# Substitutions in a nanobody directed at a clostridial Dabb family protein

A helical proline was the most distinctive residue of the site chosen on the target, a Dabb family protein from Clostridia. In the starting design, a 120-residue nanobody, both framework and loop side chains lay against it. All structures and binding effects described here were computed, and none was measured.

Target sequence: MVKHIILWKLKEEYNTDEVKNGIKEGLEGLMGNIPGLLEISVQTEKLESSTADVMLYSVFEDEAALRGYAVHPSHVEVANSKVRPFTESRYCMDFSE

Starting nanobody: QVQLVESGGGLVQPGGSLRLSCAASGFTFSILGMSWVRQAPGEGFEWVSSILQDGIVFDGDSAKGRFTTSRDDAKNTLYLQMSNLQPEDTGVYYCATATLIGRYDVDISWGQGTQVTVSS

A model of the two together, with the target as the first chain:
């Protein structure tokens, strides 16, 4: 199994519940529509010690499924409309277990 | 500069077959994943299938068991072989490719589409 973890920091003017809910609903709505996507959740509530604003946690069957997700039109549409316009920085860690 | 041109659509009876083609130019076809997407009249887009540069195929529910996606890198062409077509398969079929436009940014390029009509 492959895990795909992303931490985002939002642009200050877009660090709102509306934007965070849009990211969560958009990305979690991909469940069932992406081959090999096993789990997807977006964490928008954080403790004060956090330095990021939003976290994606996702699990794929294998690396090929993760590569398919990366180019899948449904995912790219969500990323371009709900995520990229509002984020300042992105850190990604992909690993197998 | 990226150009994607679909062809092979037409009118078929239920149970019939069609082979769609997507001719690609303006980019290095062999290093990119390609997708088929369709749109029924008055509806949103539905993902049909994707094929990675190494030939691994992912099928959507509409494609499983009936459609076969393939690519010919020597001809820069993506194919969709459709069989056992039904009226609900009616729509415009588009090919698409995702390209890197930055360190982790991906963009989608689309063709103009080819019409598939399934009716008796």

Numbering runs sequentially along each chain and follows no antibody scheme. The proline, target P73, met binder S35, V37 and W47. Binder CDR2 covered target P35 and the helix around R67, while CDR3 reached V71, V76, R84 and R90. Each round altered the binder and was compared with the reference, the best design up to that point.

## Round 1: L52F

The predicted binding call for L52F was a large loss. In CDR2, L52 had rested against target R67. The variant could not be placed reliably, so any crowding by the larger ring remained an inference.

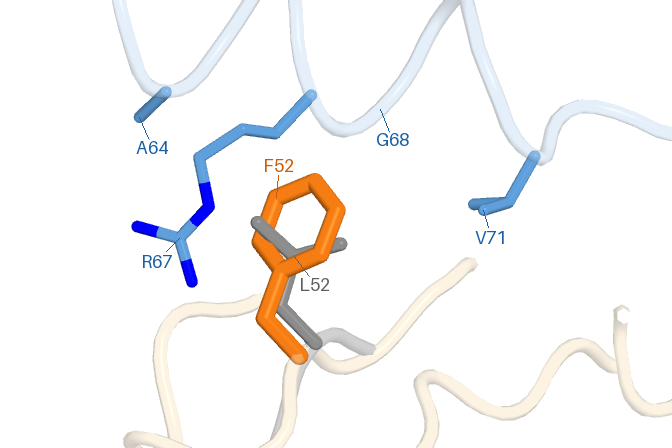
L52F beside target R67 and V71, with the old side chain gray, the new one orange and target residues blue. The close-ups each come from a single predicted structure, whose polar contacts are dashed; the discussion ignores those that don't recur across predictions.

## Round 2: S35F

With S35F swapped in, the nanobody became a weaker predicted binder. The small CDR1 serine had touched target P73, and phenylalanine gave no dependable model of the complex. Space beside the proline was probably limited.

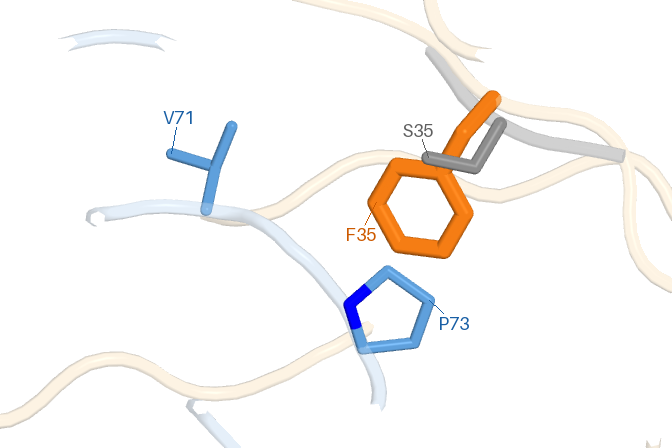
S35F near target V71 and P73.

## Round 3: I108L

The sequence containing I108L bound more tightly in the prediction. In CDR3, isoleucine had contacted target V76, whereas leucine reached P73 as well. Moving the branch outward along the side chain apparently suited this nonpolar surface. I108L entered the reference.

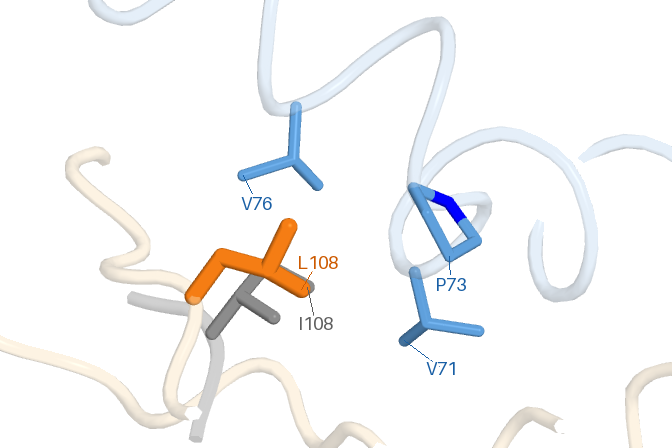
I108L with target V71, P73 and V76.

## Round 4: D54R/F58R/A98S

Introducing D54R/F58R/A98S sharply lowered predicted binding and left the placement uncertain. Binder D54 had formed a salt bridge with target R67, F58 had covered P35, A64, A65 and G68, and A98 had touched V71. Charge repulsion and lost nonpolar contact were both plausible but could not be separated.

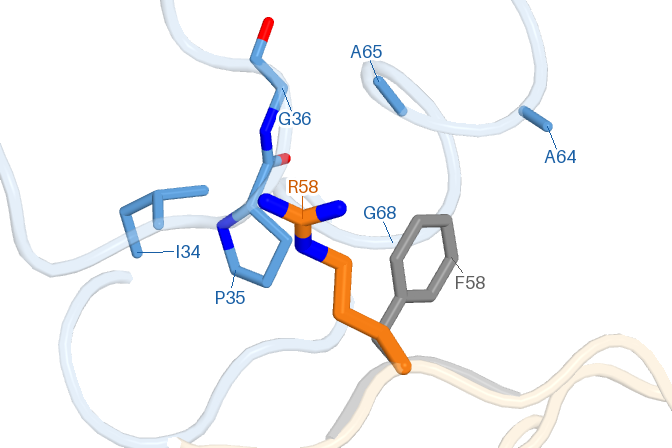
F58R overlaid on the earlier design's pose, near target P35, A64, A65 and G68.

## Round 5: Q53D

For Q53D, the computed call was a gain. The CDR2 glutamine had made no lasting target contact, but aspartate formed a salt bridge with target R67, the partner of binder D54. Charge complementarity likely explained the benefit, and Q53D was carried forward.

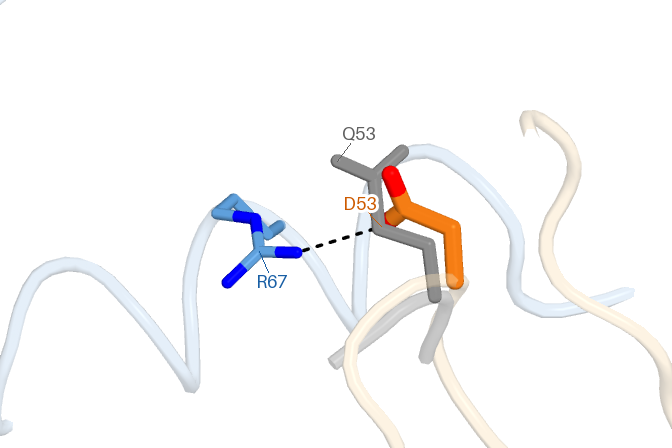
Q53D beside target R67.

## Round 6: S50T/L52Y/F58L

Swapping in S50T/L52Y/F58L produced a much weaker predicted binder with no reliable pose. Binder S50 had only grazed target P73, while L52 lay against R67 and F58 covered the patch around A65. The result echoed the earlier aromatic at 52, although shrinking F58 could also have contributed.

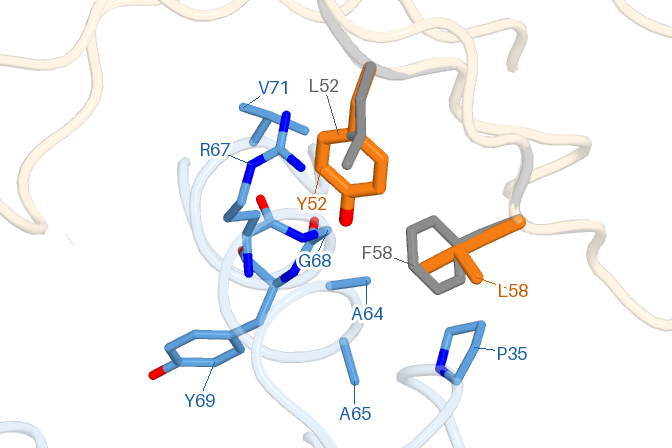
F58L and L52Y overlaid on the earlier design's pose, near target P35, A65, R67 and V71.

## Round 7: D54K/F58P/L108Y

The sequence containing D54K/F58P/L108Y was modelled as binding far more loosely, and its position was unresolved. It reversed a charge facing target R67, removed the ring over P35 and enlarged the side chain meeting P73 and V76. No single cause could be assigned.

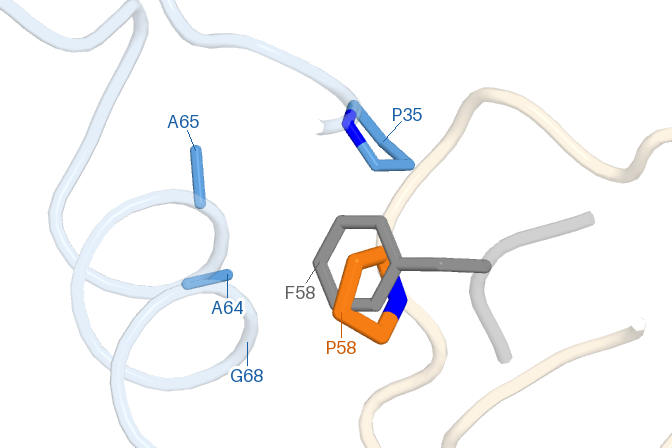
F58P near target P35, A64, A65 and G68.

## Round 8: S30R/M34E/D105W

Introducing S30R/M34E/D105W greatly raised predicted binding. CDR1 positions 30 and 34 had no stable target contact before or after. In CDR3, D105 had by now only brushed target R84, whereas tryptophan lay against both V83 and R84, as suits a broad ring beside aliphatic carbons.

Binder D107 also gained a salt bridge with R84, and L52 and A98 gained contact with target V71, while Y104 lost its backbone hydrogen bond to R84. The tryptophan was a plausible contributor but was not isolated. All three substitutions joined the reference.

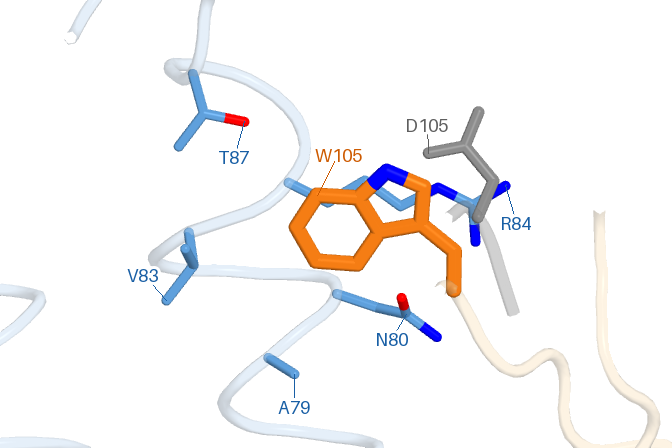
D105W with target N80, V83, R84 and T87.

## Round 9: D54N

The predicted call for D54N was essentially no change, and the reference stood. The salt bridge to target R67 dwindled to a faint contact. With binder D53 also present, a charge at 54 seemed dispensable.

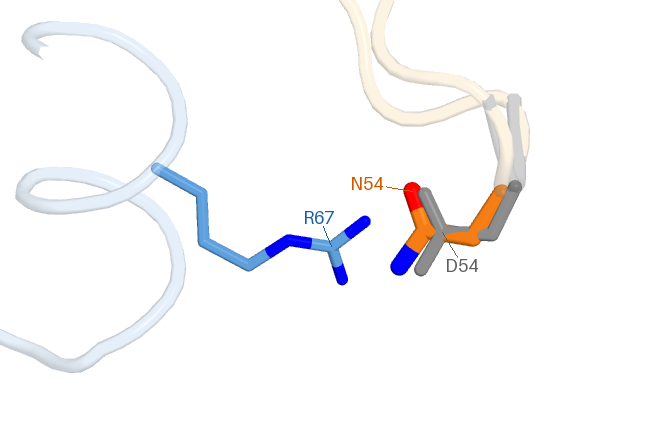
D54N beside target R67.

## Round 10: V106P

Exchanging V106 for proline gave a weaker predicted binder. This CDR3 valine had contacted target V76 and made a backbone hydrogen bond to N80, whereas proline only skimmed A70 and V76. Binder W105 gained contact with target A79, but the D107–R84 salt bridge and L52–V71 contact disappeared. Proline's constrained backbone and missing amide hydrogen probably disturbed the loop.

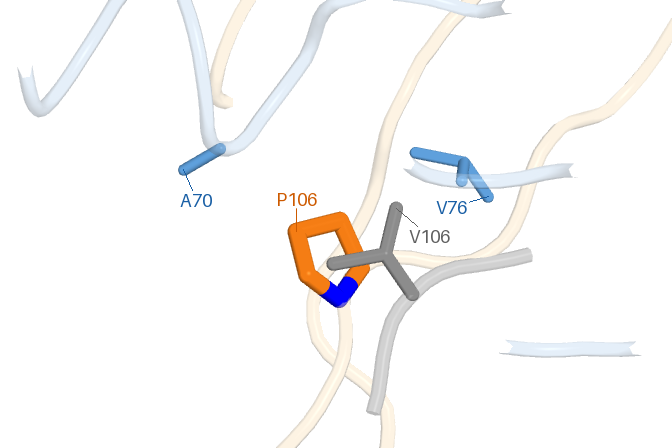
V106P near target A70 and V76.

## Round 11: S50T

The sequence containing S50T bound with about the same predicted tightness and was not retained. Both residues sat at the fringe of target V71 and P73. Binder L52 lost contact with V71 at no evident cost. S50T alone was thus unlikely to explain round 6.

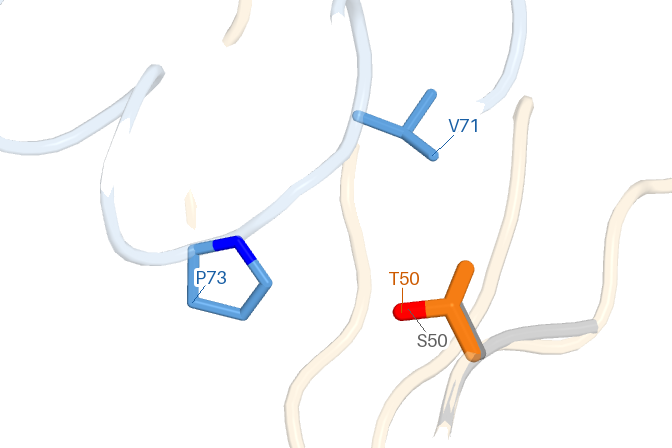
S50T near target V71 and P73.

## Round 12: W105Y

Introducing W105Y left predicted binding roughly intact. Tyrosine kept the contact with target R84 but not with V83, suggesting that a smaller aromatic against the arginine sufficed. The reference kept tryptophan.

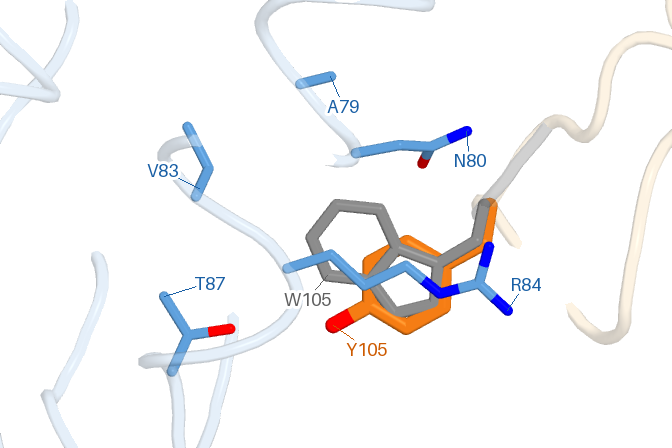
W105Y with target V83, R84 and their neighbours.

## Round 13: Y104F

Y104F drew a computed call of little change and was set aside. Either CDR3 ring lay against target R90, so the hydroxyl appeared unnecessary. A new contact between binder W105 and target T87 brought no clear benefit.

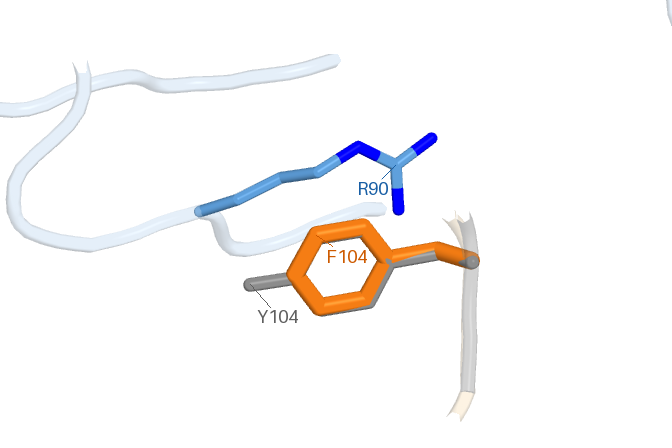
Y104F beside target R90.

## Round 14: D54G/I56R/L108F

With D54G/I56R/L108F swapped in, the nanobody ended up a much weaker predicted binder. R56 made firmer contact with target A64 than isoleucine had, and F108 added V71. However, G54 left target R67, and binder D53 lost its salt bridge too, along with the L52–V71 and W105–V83 contacts. Glycine's flexibility or arginine's charge may have unsettled CDR2.

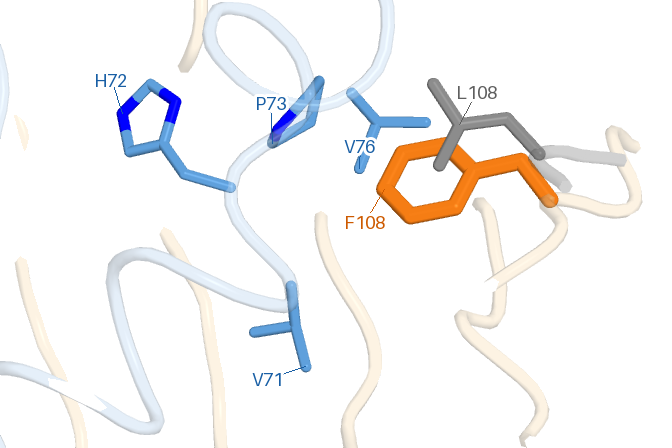
L108F with target V71, H72, P73 and V76.

## Round 15: A98P

The sequence containing A98P was predicted to bind more loosely. At the base of CDR3, proline kept alanine's contact with target V71 and added V76. Yet binder V106 lost V76, L52 lost V71 and D107 lost its salt bridge to R84, suggesting a shifted loop.

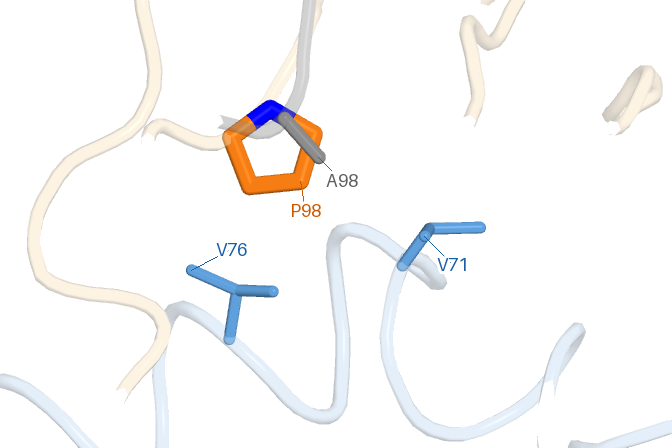
A98P near target V71 and V76.

## Round 16: F29G/I101V/V106P

Introducing F29G/I101V/V106P lowered predicted binding. Position 29 in CDR1 stayed clear of the target, and shortening I101 removed a marginal contact with target R84. P106 again lacked the hydrogen bond to N80 and the firm contact with V76, and binder L52 lost V71. V106P, already unfavorable alone, could have accounted for the decline.

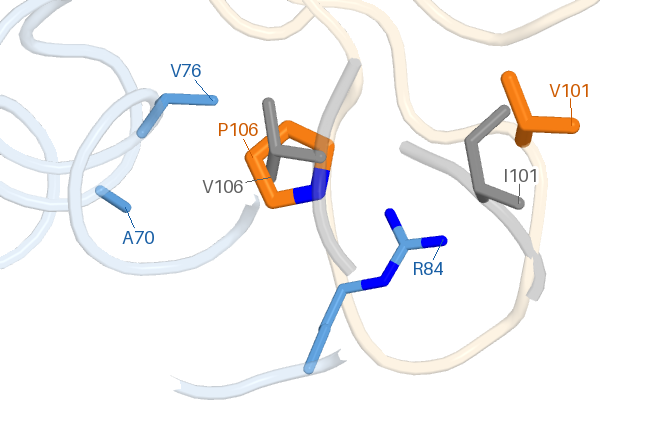
V106P and I101V near target A70, V76 and R84.

## Round 17: L108F

The predicted call for L108F alone was a loss. Phenylalanine added target V71 to leucine's contacts with P73 and V76, but framework residue W110 lost its hold on P73. The ring may have crowded its neighbour.

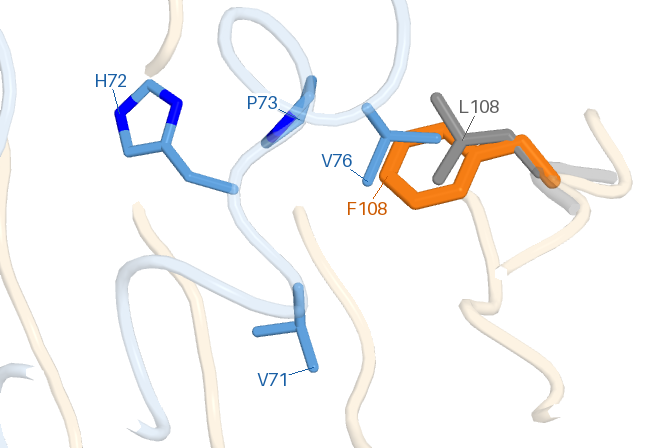
L108F beside target V71, H72, P73 and V76.

## Round 18: D53S/Y104W/L108F

Swapping in D53S/Y104W/L108F yielded a far weaker predicted binder. S53 traded the salt bridge with target R67 for a slight contact, and binder W110 again lost P73. W104 stayed against target R90, and W105 gained T87. Losing the aspartate plausibly compounded the cost of L108F, though Y104W was never tested alone.

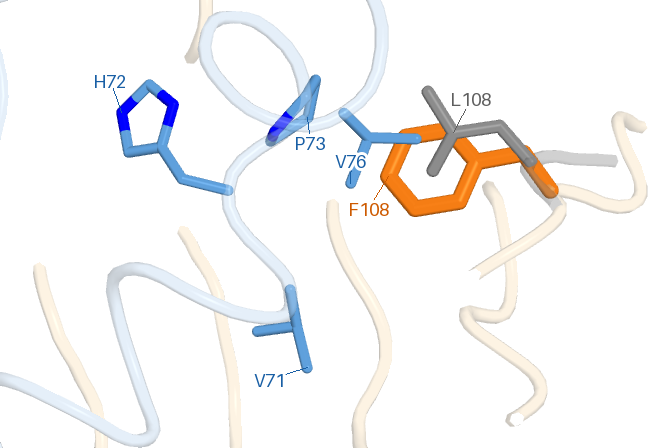
L108F against target V71, H72, P73 and V76.

## Final design

The best design came from round 8 and carried S30R/M34E/Q53D/D105W/I108L. Its modelled interface was confident, and its predicted binding far exceeded that of the start.

Final nanobody: QVQLVESGGGLVQPGGSLRLSCAASGFTFRILGESWVRQAPGEGFEWVSSILDDGIVFDGDSAKGRFTTSRDDAKNTLYLQMSNLQPEDTGVYYCATATLIGRYWVDLSWGQGTQVTVSS

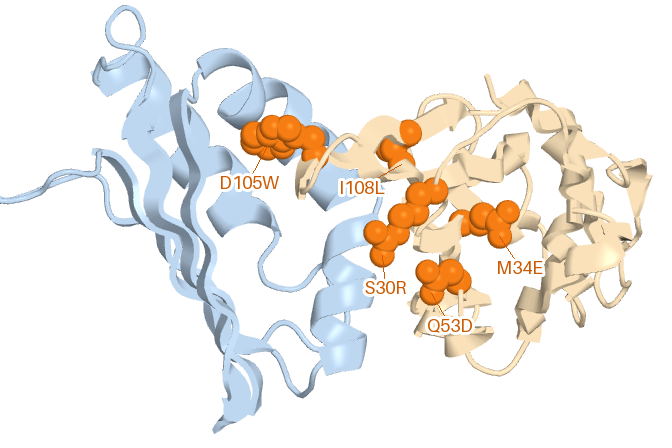
The final complex, with the target pale blue, the binder pale orange and side chains that differ from the start as orange spheres.

## What the predictions favored

On the nonpolar surface of target V71, P73 and V76, the predictions favored small binder residues at 35 and 98, valine at 106 and leucine at 108, alongside L32 and framework V37, W47 and W110. At target R67, they favored aspartate at 53 and leucine at 52, with aspartate or asparagine at 54. Binder F58 covered the patch around target P35 and A65, although its importance was never isolated. Around target R84 and R90, the best-ranked designs combined tryptophan or tyrosine at 105, D107, and tyrosine or phenylalanine at 104.

The predictions disfavored phenylalanine at 35, 52 or 108 and proline at 98 or 106. Basic residues at 54, 56 or 58 appeared only in poorly ranked combinations. Added contacts did not help when they came at the expense of neighbouring ones.